Target, a type II toxin-antitoxin system RelE/ParE family toxin from Flavobacterium: MNVIWAPQAKQDFWNNIDYLEAEWSEKVAQNFIDKVNATIKLLKNDNVLFIKTNYKSVYKIVITKHISLYYRIENTNLELLRFWNTFQDTEKFKL

Starting nanobody, numbered sequentially along the chain: EVQLVESGGGLVQPGGSLTLSCAASGFTFSRYAMAWYRQAPGKKRELVAGIRSDGRTYYMDSVKGRFTISRDNAKNSVYLQMNSLRAEDTAVYYCATGRYFITFGGLEFFDLWGQGTLVTVSS

The predicted pose of the binder on its target:
């Protein structure tokens, strides 16, 4: 299964790194990265329970308490769509 | 001048061993993650092994048990010990660095790369 990063997911990822460094530490940012690594591995290779969203074919999985991954599985592609931080303005959430 | 310089590549028979070295200069080596990537002809570059600033390591599945990454912060160097080499290990090997170690594809984290060292495994 190929992993595809949407442009907004890349931006979200680095914005979350900046947030975690500023509000916490580099150690916390690395821990978030470790959880992202584990989650992508799980989604590529394992059968897991998925949280459906209101968007067609889009699923949600919690990475950390405040950051969730929105993704889609299409034609053997794992598409990473958003890394949403709950401290962000929810009216800016768009897929 | 920020640089990564690889060495130790060469021709080796299947089952043989090589040690790759990557010497770093121009930055605070002890605070950075280091990684080895490889690129075979006609294939995409792939992560082989990595070592975080805290010493934790990562290996791709096909090299686990055969390859060992290590770092020497006093010498600003990272090493890749390659044992039990196979024909599929033939590639140009690149050293790379960044503040964080990232294992997932599709996101280029490392902007600083060495020039590469060729490893050929052939009978």
């Amino acid at each position: 299964m190929n992993v595809i990063w949407a442009p907004q997911a890349k931006q979200d990822f680095w914005n979350n790194i900046d947030y975690l460094e500023a509000e916490w530490s580099e150690k916390v940012a690395q821990n978030f990265i470790d959880k992202v690594n584990a989650t992508i591995k799980l989604l590529k290779n394992d059968n897991v329970l998925f949280i459906k969203t209101n968007y067609k074919s889009v699923y949600k999985i919690v990475i950390t308490k405040h950051i969730s991954l929105y993704y889609r599985i299409e034609n053997t592609n794992l598409e990473l769509l958003r890394f949403w931080n709950t401290f962000q303005d929810t009216e800016k959430f768009k897929l | 001048e920020v640089q990564l310089v690889e060495s130790g590549g060469g021709l080796v028979q299947p089952g043989g061993s090589l040690t790759l070295s990557c010497a770093a200069s121009g930055f605070t080596f002890s605070r950075y993650a280091m990684a080895w990537y490889r690129q075979a002809p006609g294939k995409k570059r792939e992560l082989v092994a990595g070592i975080r600033s805290d010493g934790r390591t990562y290996y791709m599945d096909s090299v686990k048990g055969r390859f060992t990454i290590s770092r020497d912060n006093a010498k600003n160097s990272v090493y890749l010990q390659m044992n039990s080499l196979r024909a599929e290990d033939t590639a140009v090997y690149y050293c790379a660095t960044g503040r964080y170690f990232i294992t997932f594809g599709g996101l280029e984290f490392f902007d600083l790369w060495g020039q590469g060292t060729l490893v050929t495994v052939s009978s």

Every structure and every statement about binding here comes from computation, not measurement.

## Trial 1: Position 100

Binder tyrosine 100 changes to asparagine. The tyrosine lies against target Ile17, Glu21, Ala29, Gln30 and Ile33 and hydrogen bonds to Glu21. Predicted binding moves downward. The variant has no reliable pose, but asparagine is probably too small and polar to cover the patch beneath the ring.

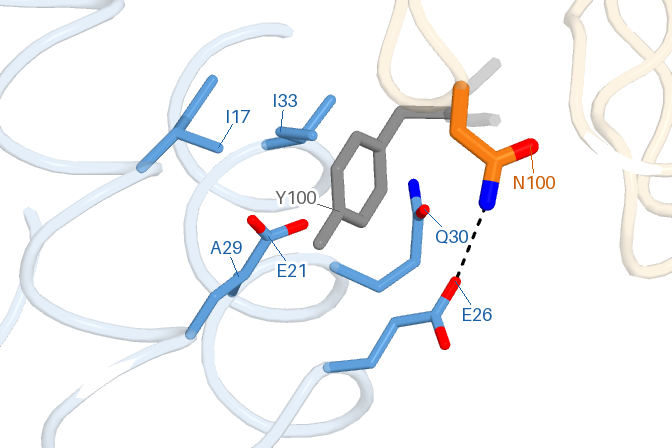
Tyrosine 100 to asparagine near target Ile17, Glu21 and Ile33, with the old side chain gray, the new one orange and target residues blue. Only one of the repeated predictions is pictured each time, with dashes for its possible hydrogen bonds; the text follows the consensus of the predictions, so the two can differ.

## Trial 2: Position 101

Binder phenylalanine 101, which makes a backbone hydrogen bond to target Gln30, changes to isoleucine. With this substitution, affinity is expected to decrease. The binder's placement becomes uncertain. A backbone bond alone does not explain the preference, though the ring may help shape the binder's CDR3 loop.

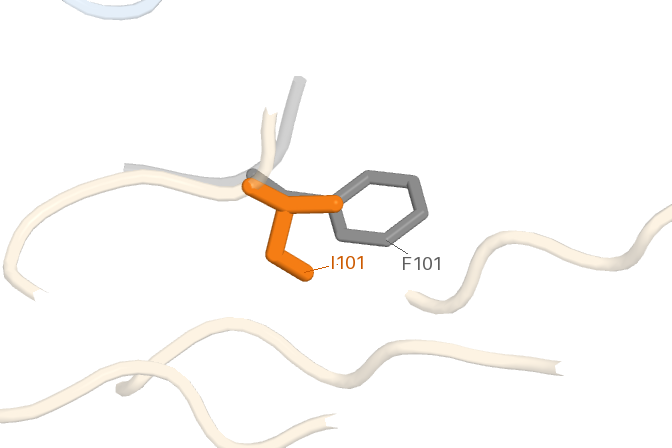
Phenylalanine 101 to isoleucine, with no target residue near enough to draw.

## Trial 3: Position 31

In the binder's CDR1, arginine 31 changes to glutamate. The arginine forms a salt bridge with target Glu26. The variant shows essentially unchanged predicted binding and is not kept. Glu31 finds no lasting partner, and binder Ile102 loses contact with target Trp14. Since even charge reversal is tolerated, this salt bridge probably contributes little.

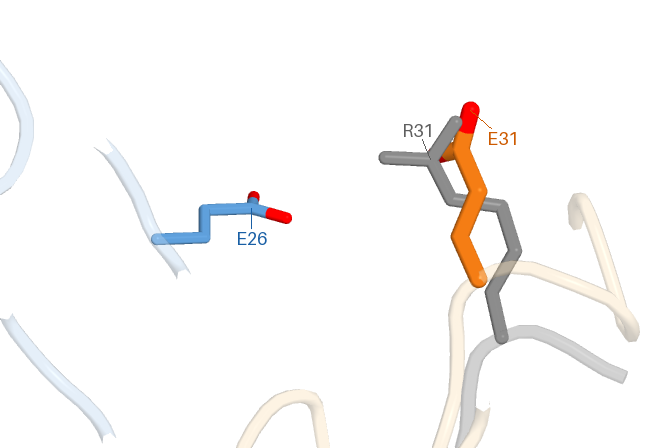
Arginine 31 to glutamate beside target Glu26.

## Trial 4: Positions 100 and 105

Binder tyrosine 100 changes to arginine, and glycine 105 to tyrosine. Tyr100 covers the target patch around Ile17 and Ile33, while Gly105 only grazes target Trp5. With both in place, modelled binding is weaker than for the running best. No dependable pose emerges. Arginine may suit the partly hydrophobic patch poorly, but its effect cannot be separated from the added bulk at 105.

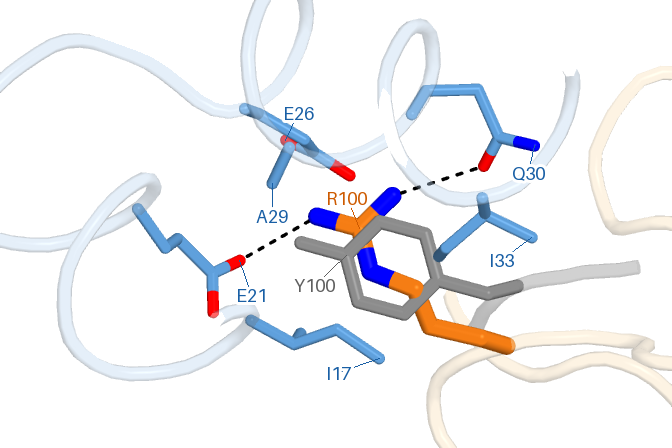
Tyrosine 100 to arginine among target residues including Ile17, Glu21 and Ile33.

## Trial 5: Positions 52 and 106

Binder arginine 52 changes to tyrosine, and glycine 106 to lysine. Arg52, in CDR2, rests on target Gln30 and forms a salt bridge with target Asp34; Gly106 has no regular contact. Computed binding falls sharply. The variant cannot be placed with confidence. Losing the charge pair is a plausible cause, as is losing a flexible glycine from CDR3.

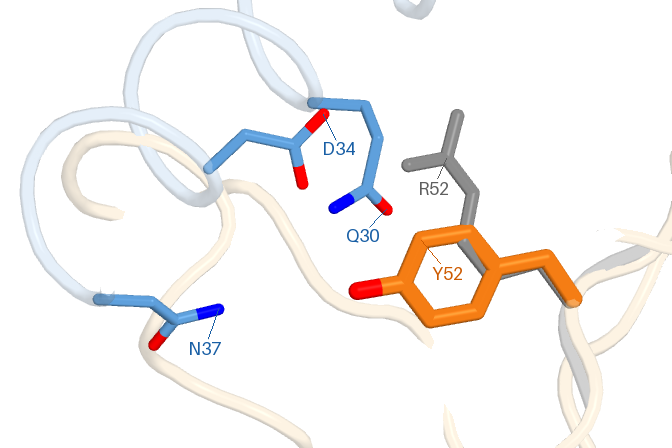
Arginine 52 to tyrosine, laid onto the earlier pose, with target Gln30, Asp34 and Asn37.

## Trial 6: Position 107

Binder leucine 107, a CDR3 residue without a consistent target contact, changes to phenylalanine. Affinity is expected to stay about where it is, so leucine remains. The new ring also finds no stable contact, and binder Ile102 slips off target Trp14. Extra hydrophobic surface presumably gains nothing unless it meets the target.

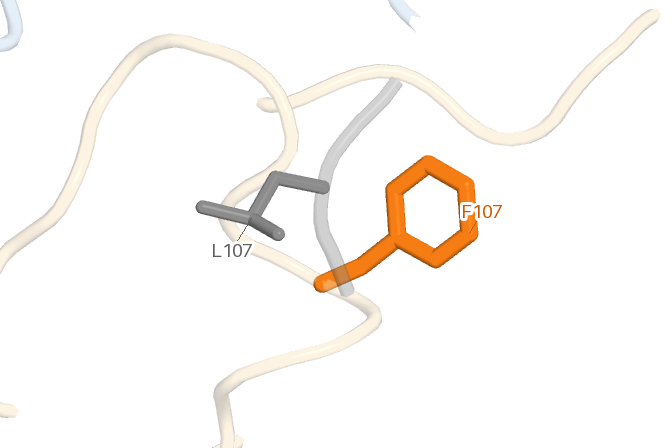
Leucine 107 to phenylalanine, with the old binder laid onto the new pose and no target residue close enough to draw.

## Trial 7: Positions 99 and 106

Binder arginine 99 changes to asparagine, and glycine 106 to tyrosine. Arg99 forms salt bridges with target Glu21 and Glu26, whereas Gly106 has no settled partner. The variant shows much poorer predicted binding. Its pose is unresolved. Short, neutral asparagine cannot replace those salt bridges, which may account for the loss, although the glycine substitution could also contribute.

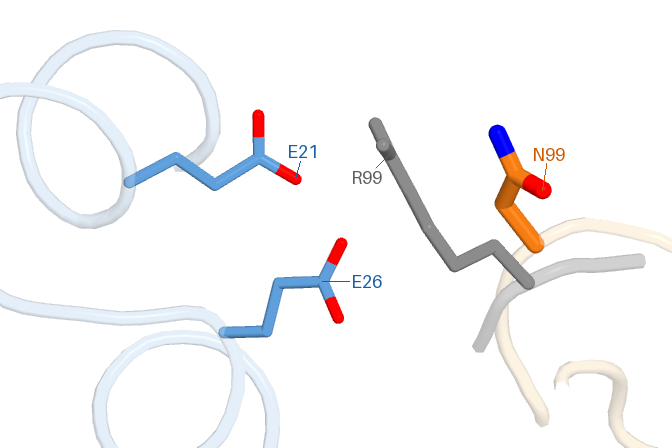
Arginine 99 to asparagine, overlaid on the earlier pose, with target Glu21 and Glu26.

## Trial 8: Positions 99 and 104

Binder arginine 99 changes to phenylalanine, and phenylalanine 104 to leucine. Arg99 pairs with target Glu21 and Glu26, and Phe104 sits against target Trp5, Phe13, Val36, Asn37 and Ile40. With these in place, computed binding is far weaker than for the running best. There is no trustworthy pose to inspect. A second large loss on removing Arg99 suggests that its charge matters, though neither trial isolates it.

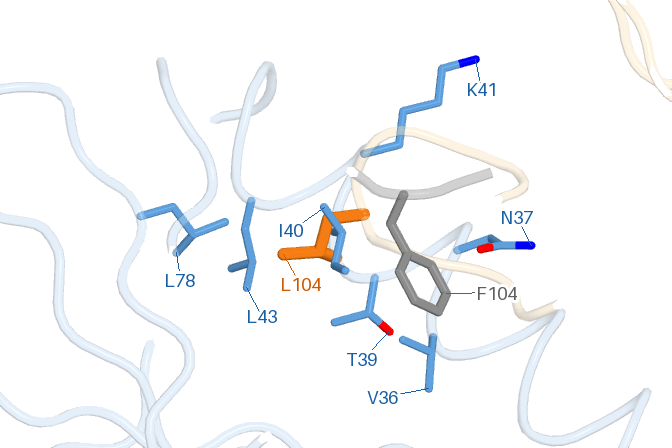
Phenylalanine 104 to leucine, laid onto the earlier pose, with target residues including Val36, Asn37 and Ile40.

## Trial 9: Position 103

Binder threonine 103 changes to aspartate. The threonine hydrogen bonds to target Asn37 through both backbone and side chain. Predicted binding shows no clear movement, and the starting design remains the running best. Asp103 only brushes Asn37, so those bonds appear dispensable, perhaps because water can satisfy the same groups.

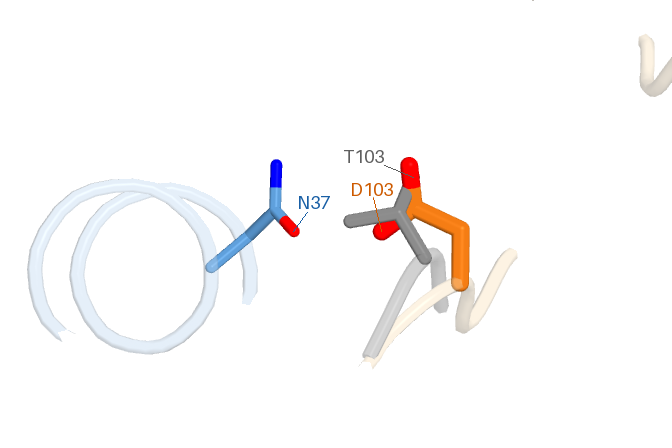
Threonine 103 to aspartate beside target Asn37.

## Trial 10: Positions 52 and 102

Binder arginine 52 changes to threonine, and isoleucine 102 to lysine. Arg52 engages target Gln30 and Asp34, and Ile102 leans on target Phe13 and Trp14. After these substitutions, affinity is predicted to decrease. The new contacts are uncertain. The pair removes a salt bridge partner and brings charge to a hydrophobic contact, and either could be responsible.

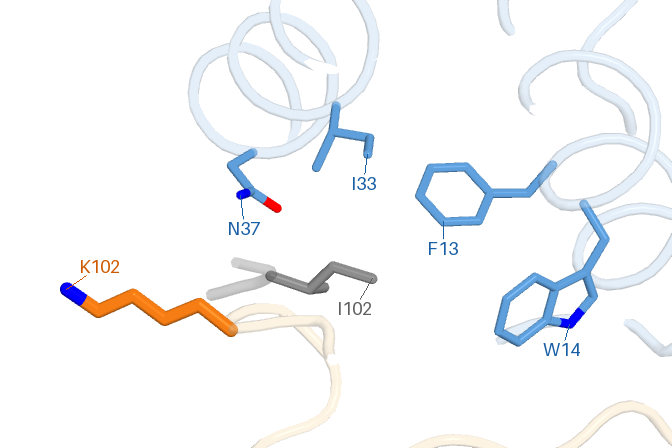
Isoleucine 102 to lysine with target Phe13, Trp14, Ile33 and Asn37.

## Trial 11: Positions 104 and 109

Binder phenylalanine 104 changes to leucine, and phenylalanine 109 to tyrosine. Phe104 contacts target Trp5, Phe13, Val36, Asn37 and Ile40, while Phe109 lies on target Trp14. The variant shows much better predicted binding and becomes the running best, carrying both substitutions forward.

Leu104 keeps the old contacts except Ile40, and Tyr109 stays on Trp14. Binder Arg52 no longer rests on target Gln30. The smaller leucine may let the loop settle better, or tyrosine's hydroxyl may suit a partly exposed site, but the contacts do not clearly explain the gain, and neither substitution can take sole credit. Leu104's presence here does point suspicion toward the Arg99 substitution in trial 8.

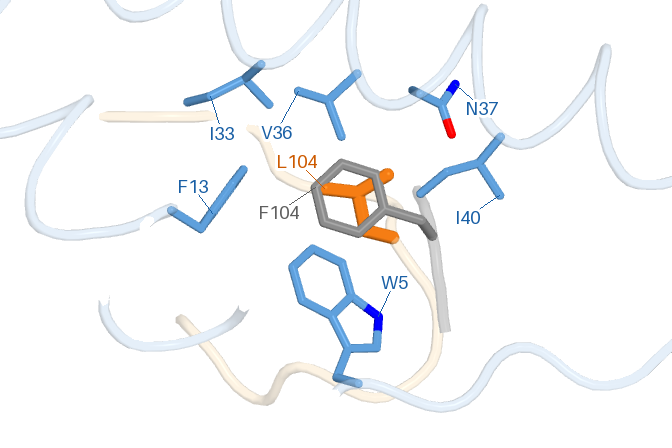
Phenylalanine 104 to leucine among target residues including Trp5, Phe13, Val36 and Ile40.

## Trial 12: Positions 102 and 103

Binder isoleucine 102 changes to leucine, and threonine 103 to arginine. In the running best, Ile102 contacts target Trp14 and Ile33, and Thr103 just reaches target Asn37. With both substitutions, modelled binding is far weaker than for the running best.

Leu102 keeps those contacts and adds target Phe13, while Arg103 only skims Asn37. Binder Arg52 regains target Gln30, but binder Phe101 loses its backbone bond to that residue, and binder Tyr100 leaves target Glu26. The pair may shift the loop enough to disturb its neighbors.

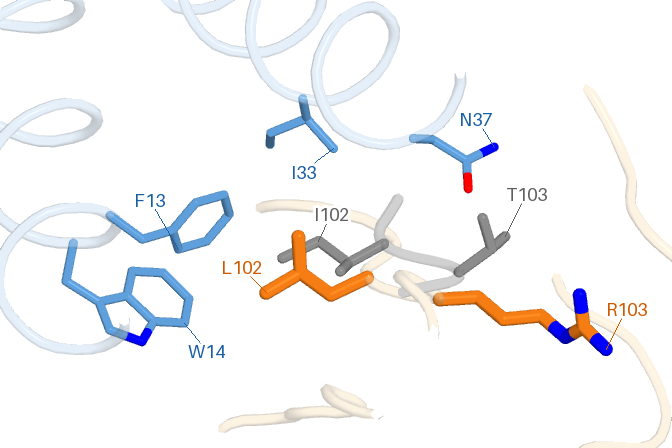
Isoleucine 102 to leucine and threonine 103 to arginine, with target Phe13, Trp14, Ile33 and Asn37.

## Trial 13: Position 101

Binder phenylalanine 101, still joined to target Gln30 by a backbone hydrogen bond, changes to glutamine. Predicted binding drops steeply. Gln101 retains that bond and also packs against Gln30, so the contacts do not explain the loss. The ring may instead act within the binder, supporting the loop.

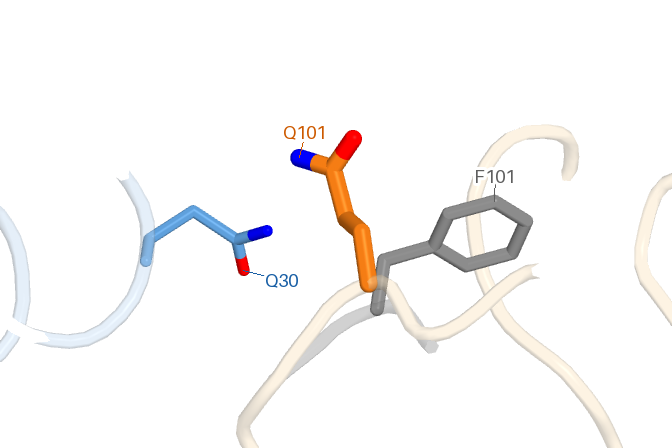
Phenylalanine 101 to glutamine beside target Gln30.

## Trial 14: Position 101

Binder phenylalanine 101, with its backbone bond to target Gln30, now changes to asparagine. Affinity is expected to decrease greatly. No convincing pose is found. A small polar side chain plausibly cannot supply the support that the ring gives.

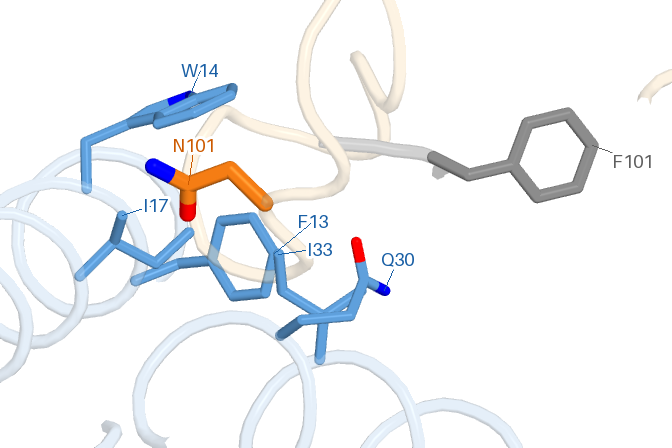
Phenylalanine 101 to asparagine, overlaid on the earlier pose, with target residues including Trp14, Gln30 and Ile33.

## Trial 15: Position 101

Binder phenylalanine 101 changes to valine, placing a small hydrophobic side chain beside the backbone bond to target Gln30. The variant shows much poorer computed binding. Its position on the target is uncertain. Together with the isoleucine result, this suggests that hydrophobicity is insufficient and that phenylalanine's size or shape matters.

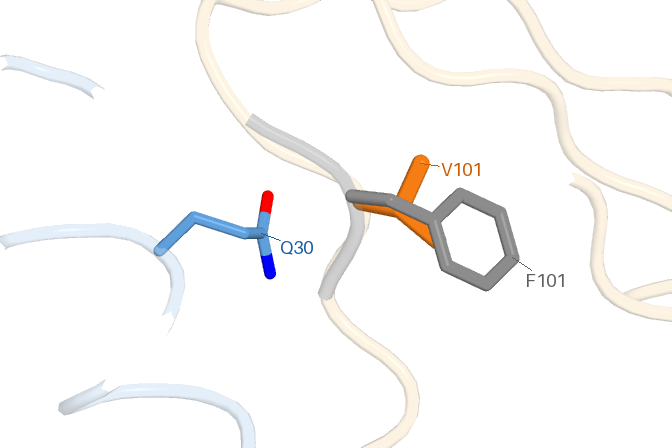
Phenylalanine 101 to valine beside target Gln30.

## Trial 16: Positions 31 and 109

Binder arginine 31 changes to tyrosine, and tyrosine 109 to methionine. Arg31 pairs with target Glu26, and Tyr109 lies against target Trp14. With these in place, predicted binding is far weaker than for the running best.

Neither new residue holds a target contact, although binder Arg52 regains target Gln30 and binder Thr103 hydrogen bonds to target Asn37. Since Arg31 proves replaceable in trial 3, losing the aromatic contact at 109 is the likelier cause, though it is not tested alone.

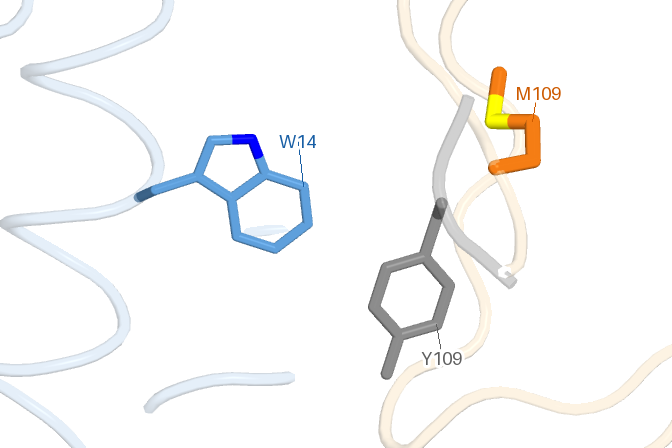
Tyrosine 109 to methionine beside target Trp14.

## Trial 17: Position 105

Binder glycine 105, which in the running best makes a backbone hydrogen bond to target Trp5, changes to aspartate. Predicted binding rises sharply, and the variant becomes the running best. Asp105 keeps the backbone bond, packs against target Val3 and forms a salt bridge with target Lys44. The gain probably comes from reaching a complementary charge without giving up existing contacts.

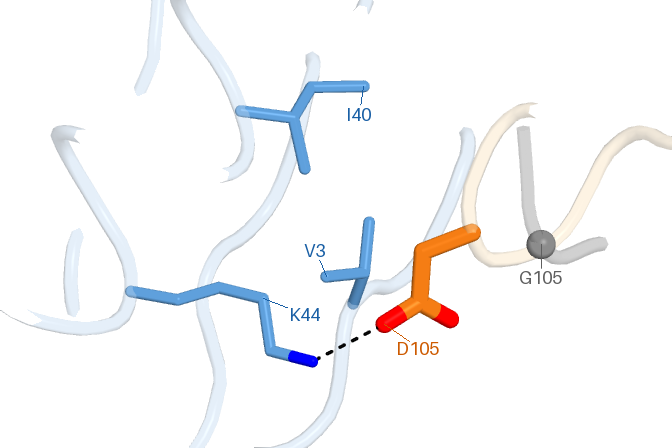
Glycine 105 to aspartate with target Val3, Ile40 and Lys44.

## Trial 18: Positions 101 and 109

Binder phenylalanine 101 changes to tyrosine, and tyrosine 109 to glutamine. Phe101 has its backbone bond to target Gln30, and Tyr109 rests on target Trp14. Affinity is expected to decrease greatly, so neither substitution is kept. The variant lacks a reliable pose. Removing the ring at 109 is a likely cause, consistent with trial 16, but the added hydroxyl at 101 may also be costly.

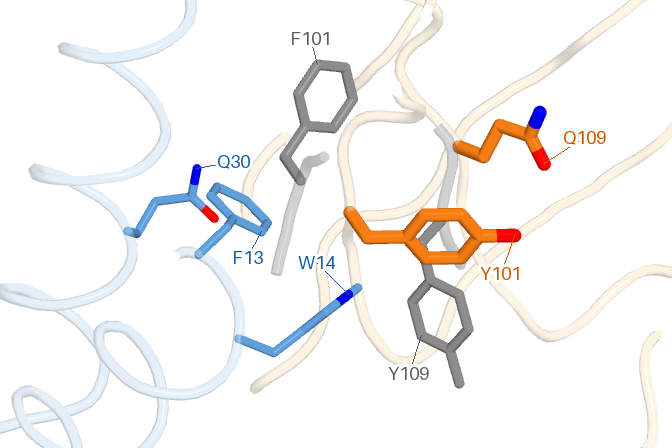
Phenylalanine 101 to tyrosine and tyrosine 109 to glutamine, laid onto the earlier pose, with target Phe13, Trp14 and Gln30.

## The overall best

The design from trial 17 is predicted to bind far better than the start, with a confidently modelled interface. It carries phenylalanine 104 to leucine, glycine 105 to aspartate and phenylalanine 109 to tyrosine.

Final sequence: EVQLVESGGGLVQPGGSLTLSCAASGFTFSRYAMAWYRQAPGKKRELVAGIRSDGRTYYMDSVKGRFTISRDNAKNSVYLQMNSLRAEDTAVYYCATGRYFITLDGLEYFDLWGQGTLVTVSS

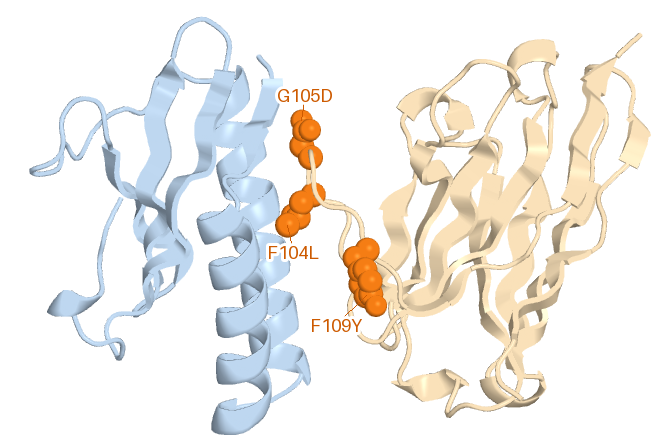
The whole final complex, with the target pale blue, the binder pale orange and side chains that differ from the start as orange spheres.

## What this target wants from a binder

The predictions favor a CDR3 that covers the target's hydrophobic surface with well-fitted side chains. Binder Tyr100 lays its ring over target Ile17, Ala29 and Ile33 while hydrogen bonding to Glu21. Binder Ile102, Leu104 and Leu107 provide aliphatic packing around target Phe13, and an aromatic residue at binder 109 meets target Trp14. Phenylalanine is preferred at binder 101, possibly to support the loop.

Around this core, the predictions favor complementary charges: binder Arg99 for target Glu21 and Glu26, binder Arg52 and Arg56 for target Asp34, and binder Asp105 for target Lys44. Binder positions 31, 103 and 107 each tolerate the single substitution tried in the starting design.

The predictions argue most directly against asparagine at binder 100 and against aliphatic or amide side chains at 101. On the evidence of paired substitutions only, they also disfavor removing binder Arg52 or Arg99, replacing Ile102 or Gly106, and giving up the ring at 109.